# Shaping a minibinder against an ASCH domain protein

The surface this binder covers is a largely hydrophobic stretch of helices and loops, edged with charged side chains. It belongs to an ASCH domain-containing protein from Eubacteriales, and the binder is a 63-residue minibinder.

Target sequence: MEKYEVLPTRTIFQPFAWGIFHGCKWFETSARYTRIRGRVYIHAGCVTPPWMLERFFRELPREHLKEMSPEWIAGLPRGVILGSVEIVDSVRAEKVRDGLPALERAFGDFRDGRYAWKLANPVLFPEPVPARGKQGWWKWGKGE

Starting binder: MKEEYLSEKEFYELMEALAKLFLGMDESSFSKDEKKIYKKDKPVVKKMLKELEKLKKKEKEEQ

At the start, the binder's N-terminal loop runs past target residues E59 to R62. Its first helix lies across target L53, F57 and P70, while the following loop and second helix meet target C46, V47 and P50.

All structures and binding effects here are computed, and none has been tested experimentally. Each variant carries substitutions in the binder and is compared with the baseline, the best design up to that point.

## F22M/D33S

Up, down or flat: predicted binding after F22M/D33S?

Result: Down. In the first helix, F22 rests against target V47 and P50, whereas methionine keeps only P50. Position 33, in the second helix, has no steady contact either way. Losing the ring's broad surface is a plausible cause, though the two substitutions are not separated.

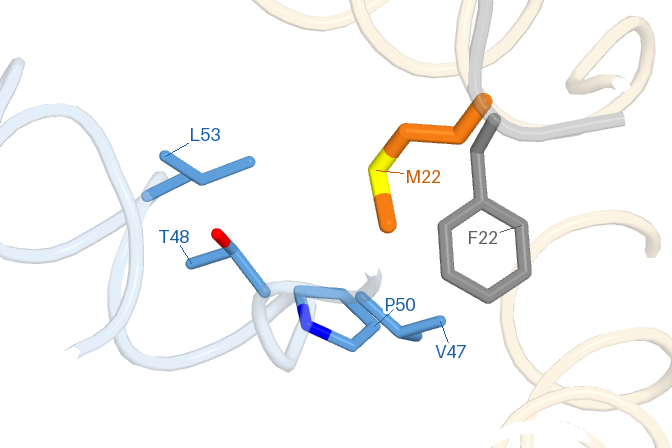
F22M near target V47, T48, P50 and L53, with the old side chain gray, the new one orange and target residues blue. In every panel, a dashed line is a polar contact in that particular model; the discussion ignores those that don't recur across predictions.

## L18V

Any predicted binding benefit from L18V?

Result: Yes, a predicted benefit. Valine touches the same target residues as leucine, L53, F57 and P70, and binder S29 gains a backbone hydrogen bond to target R132. The shorter side chain may let the binder settle differently. L18V joins the baseline.

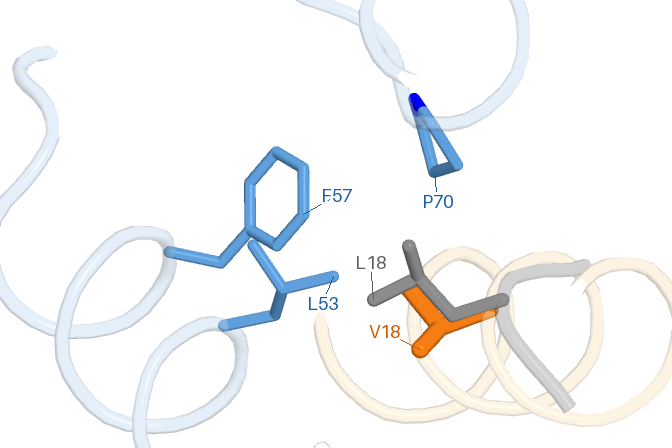
L18V beside target L53, F57 and P70.

## V18A/F30R

Is the V18A/F30R variant predicted to be the better binder here?

Result: No, predicted worse. Alanine retains only target P70. In the loop between the helices, F30 packs against target C46 and V47 and makes a backbone hydrogen bond to R132; arginine holds none of these. Neighboring hydrogen bonds from binder S29 and E34 also disappear, suggesting that a charged side chain unsettles this region.

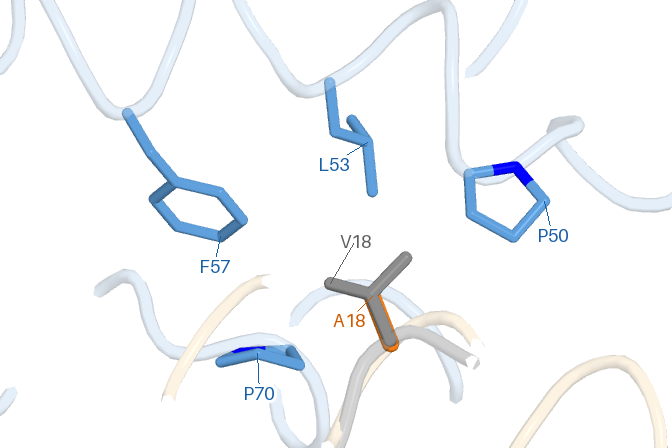
V18A with target P50, L53, F57 and P70.

## F11Y

Up, down or flat: predicted binding after F11Y?

Result: Down. F11, early in the first helix, lies against target E54, F57 and R58. Tyrosine trades that packing for a hydrogen bond to E54, and the binder's N-terminal loop loses contacts too. The added hydroxyl apparently costs more in fit than it returns.

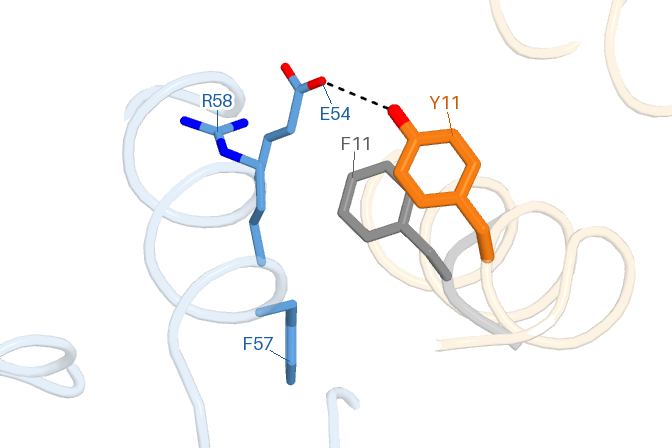
F11Y beside target E54, F57 and R58.

## M25W/F30Y

Any predicted binding benefit from M25W/F30Y?

Result: None. It's a large predicted liability. Tryptophan extends loop position 25 from target V47 to T48 and R78. Tyrosine keeps F30's packing but loses its backbone hydrogen bond to target R132. Either bulkier side chain could be displacing the loop, so touching more of the target need not help.

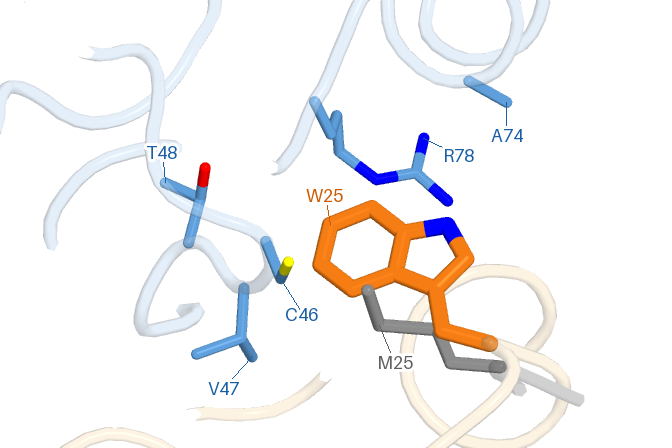
M25W among target C46, V47, T48, A74 and R78.

## L14M/M25F

Is the L14M/M25F variant predicted to be the better binder here?

Result: No, predicted comparable. In the first helix, methionine covers target F57, L65 and P70 just as leucine does, and F25 inherits the contact with target V47. These hydrophobic swaps appear interchangeable, and the baseline stays.

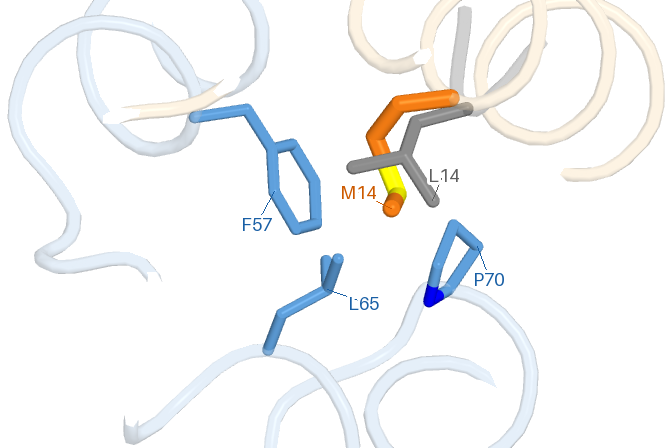
L14M facing target F57, L65 and P70.

## E10R/M15D

Up, down or flat: predicted binding after E10R/M15D?

Result: Sharply down. Both sites are in the first helix. E10R removes a salt bridge to target R62, while M15D replaces packing against target E54 with an acid that makes no steady contact. Each puts a charge near a like charge, so repulsion could contribute at either site.

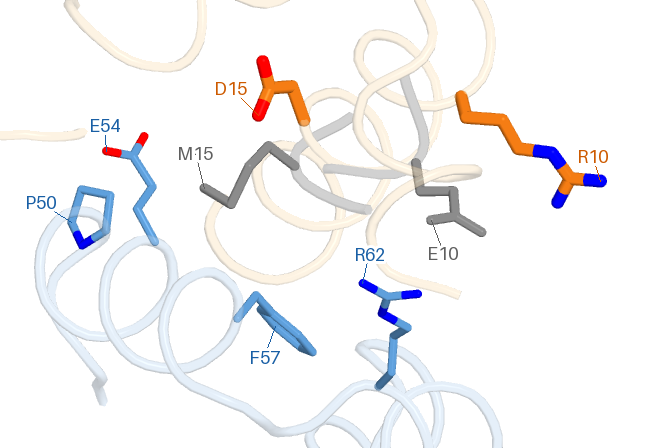
M15D and E10R with target P50, E54, F57 and R62.

## L21F/I37Q

Any predicted binding benefit from L21F/I37Q?

Result: No predicted benefit, no harm. Late in the first helix, phenylalanine meets target P70, E71 and A74 as leucine does. In the second helix, I37 only grazes target F13 and P49, so glutamine probably gives up little by making no steady contact.

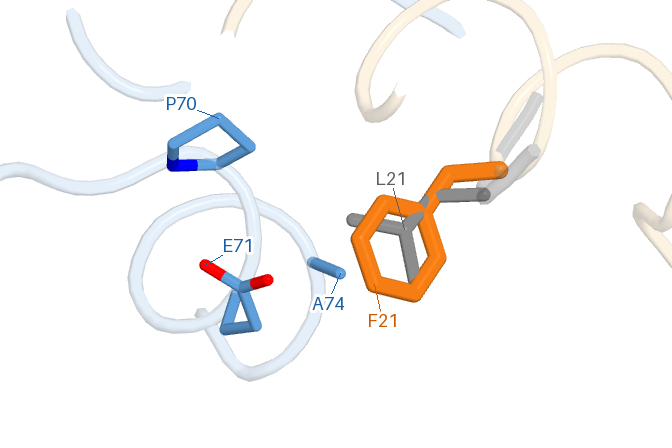
L21F against target P70, E71 and A74.

## E4S/S31T

Is the E4S/S31T variant predicted to be the better binder here?

Result: No, predicted worse. Serine at position 4 preserves the backbone hydrogen bond to target R62 but cannot form glutamate's salt bridge. In the binder's central loop, threonine shifts position 31 from target G133 to R132. Either change could be responsible.

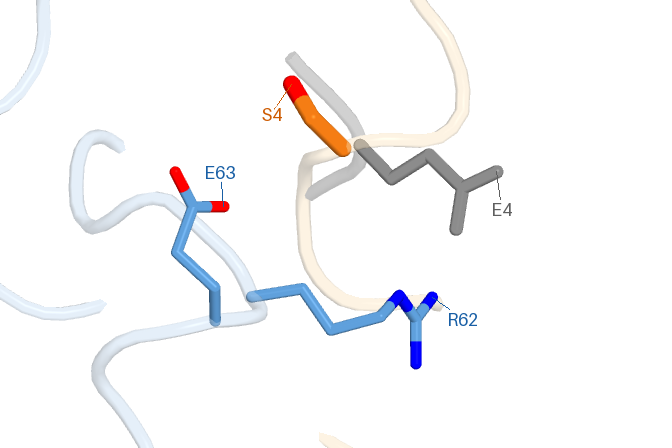
E4S near target R62 and E63.

## Y38K/D41E

Up, down or flat: predicted binding after Y38K/D41E?

Result: Flat. Y38, in the second helix, only brushes target V47, and lysine makes no lasting contact. Position 41 rests on target P50 with either acid. Little changes at either site, which fits the outcome.

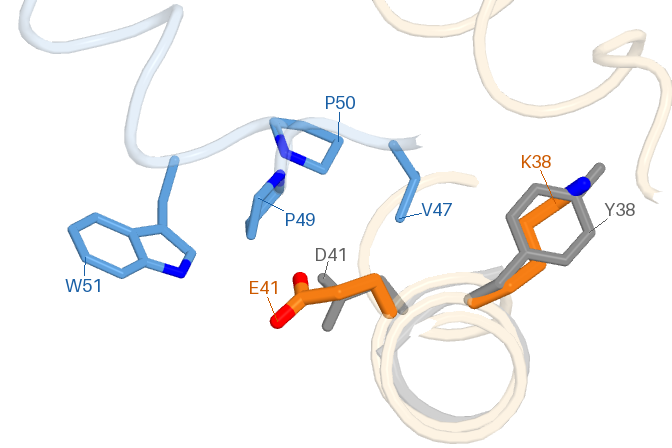
D41E and Y38K with target V47, P49, P50 and W51.

## E3D/D33R

Any predicted binding benefit from E3D/D33R?

Result: Neither benefit nor harm is predicted. Position 3 exchanges packing on target A102 for a backbone hydrogen bond to R62. Arginine at 33 keeps aspartate's contact with target Q135 and adds F13. Tolerance of this reversal suggests that the charge at 33 matters little.

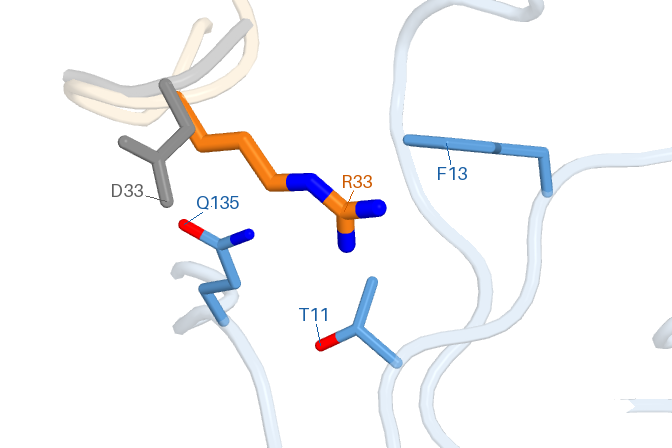
D33R near target T11, F13 and Q135.

## Y5E/F22Y

Is the Y5E/F22Y variant predicted to be the better binder here?

Result: No, predicted comparable. Glutamate loses Y5's packing along target E59, L60 and P61 but keeps its backbone hydrogen bond to R62. Y22 touches target V47 and P50, where the baseline's F22 reaches only P50. Either the effects offset each other or the ring at 5 is dispensable.

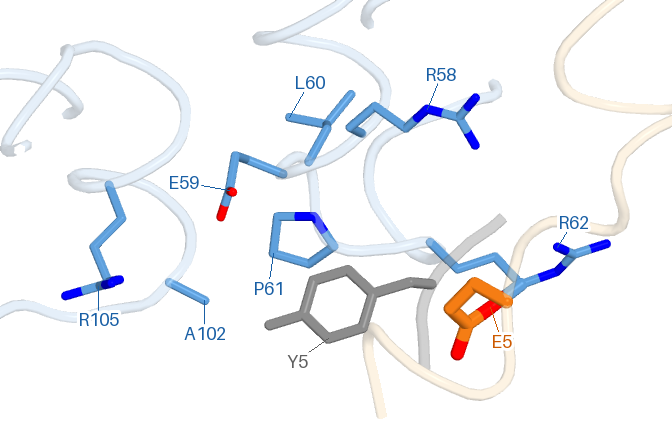
Y5E with target R58 through R62, A102 and R105.

## V18G/S31D

Up, down or flat: predicted binding after V18G/S31D?

Result: Flat. Glycine gives up valine's packing, only skimming target L53 and P70. Aspartate stays against target G133 and adds a hydrogen bond to its backbone, which may compensate. Still, a tie with no side chain at 18 casts doubt on V18A as the cause of the V18A/F30R decline.

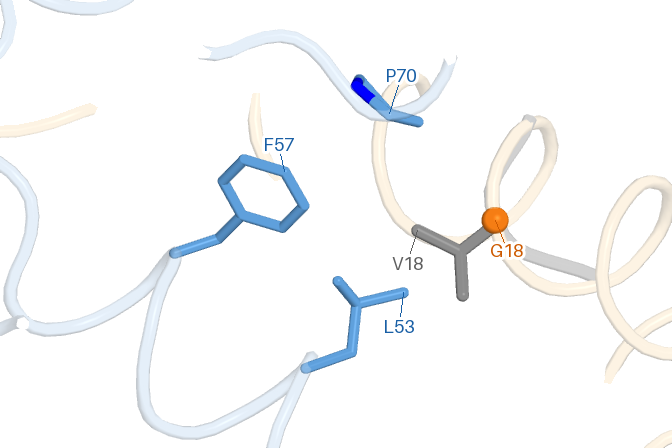
V18G opposite target L53, F57 and P70.

## S29L

Any predicted binding benefit from S29L?

Result: No benefit, no harm, as modeled. The central loop loses S29's backbone hydrogen bond to target R132, and leucine makes only a glancing contact with target C46. That bond appears dispensable, so it is unlikely to explain the L18V gain alone.

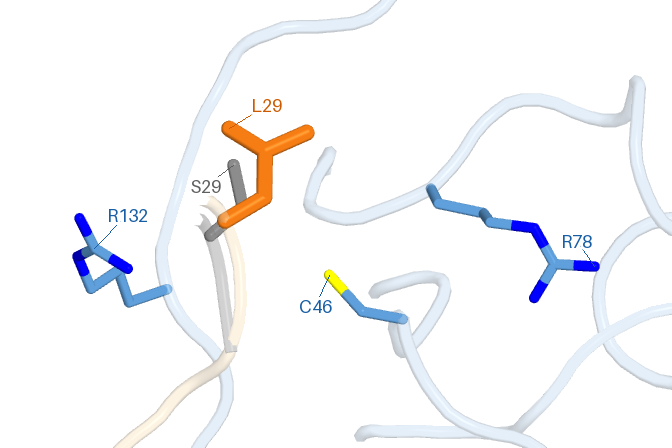
S29L near target C46, R78 and R132.

## E10D/D41E

Is the E10D/D41E variant predicted to be the better binder here?

Result: No, predicted comparable. The shorter acid at 10 still forms a salt bridge with target R62, and the longer one at 41 still rests on target P50. Both sites seem to accommodate a small change in reach.

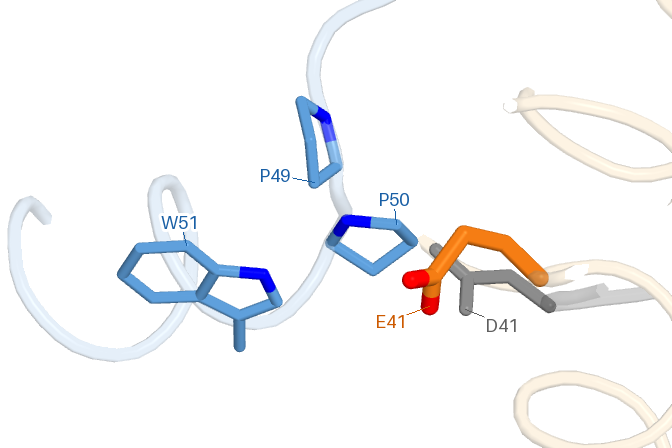
D41E beside target P49, P50 and W51.

## E10K/E34D

Up, down or flat: predicted binding after E10K/E34D?

Result: Flat. Lysine loses the salt bridge to target R62. In the second helix, D34 lets go of target G45 but keeps the packing on C46 and V47 and the hydrogen bond to C46's backbone. Since a positive charge at 10 is tolerated here, M15D becomes the likelier cause of the E10R/M15D drop.

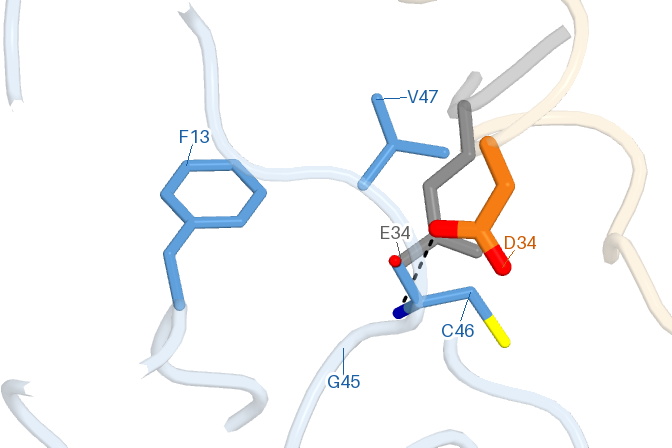
E34D with target F13, G45, C46 and V47.

## E4V/M25K

Any predicted binding benefit from E4V/M25K?

Result: No predicted gain or loss. Valine drops the salt bridge to target R62, keeps the backbone hydrogen bond and adds packing on target P61. Lysine leaves target V47 to hydrogen-bond with the backbone of A74, close to the like charge of R78. These trades may cancel, and neither original side chain looks essential.

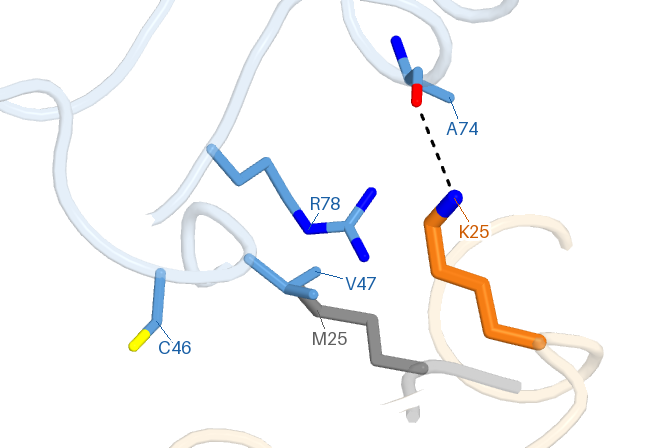
M25K among target C46, V47, A74 and R78.

## L14T/L21I

Is the L14T/L21I variant predicted to be the better binder here?

Result: Yes, predicted better. Threonine keeps target F57 and P70 but no longer reaches L65, while isoleucine retains target P70, E71 and A74. Both branch close to the backbone and may seat the first helix better, but the contacts do not explain the gain or assign it to either. Both join the baseline.

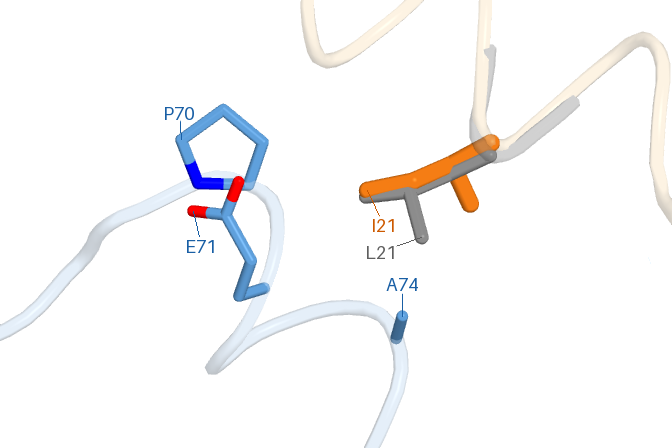
L21I beside target P70, E71 and A74.

## I37M/D41E

Up, down or flat: predicted binding after I37M/D41E?

Result: Up. I37 has no steady contact in this baseline, whereas the longer, flexible methionine reaches target V47 and P49. Position 41 stays on target P50. D41E appears in earlier ties, so the new hydrophobic packing is the likelier source, although I37M is not tested alone. Both are carried forward.

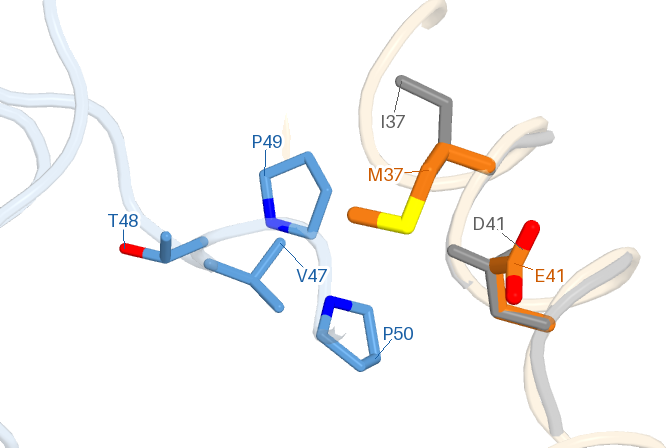
I37M and D41E with target V47, T48, P49 and P50.

## The resulting design

The best design overall is L14T/L18V/L21I/I37M/D41E. It is predicted to bind far better than the start, and its interface is modeled with confidence.

Final binder: MKEEYLSEKEFYETMEAVAKIFLGMDESSFSKDEKKMYKKEKPVVKKMLKELEKLKKKEKEEQ

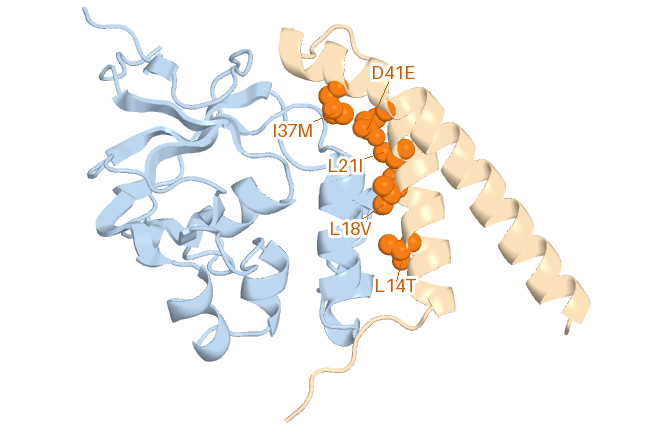
The final complex, with the target pale blue, the binder pale orange and side chains that differ from the start as orange spheres.

## What this target wants

The predictions favor a mostly nonpolar first helix over target L53, F57, P70 and A74. Binder F11 is best kept as phenylalanine, flanked by compact, branched T14, V18 and I21. Valine at 18 is the only gain isolated to one substitution, although glycine is tolerated there alongside S31D. Methionine at 15 and an aromatic ring at 22 are the safer choices.

Around target C46 to P50, the predictions favor phenylalanine at binder position 30, an acid at 34 to hydrogen-bond with the target backbone, and methionine at 37. Either acid serves at 41. The salt bridges to target R62 look negotiable, as do the side chains at binder positions 5, 29 and 33.

The clearest substitution to avoid is F11Y. The predictions also disfavor an acid at 15 facing target E54, arginine or tyrosine at 30, tryptophan at 25, and the pairs F22M/D33S and E4S/S31T, though all this evidence comes from substitutions made together. Across this surface, how a side chain fits appears to matter more than how much of the target it touches.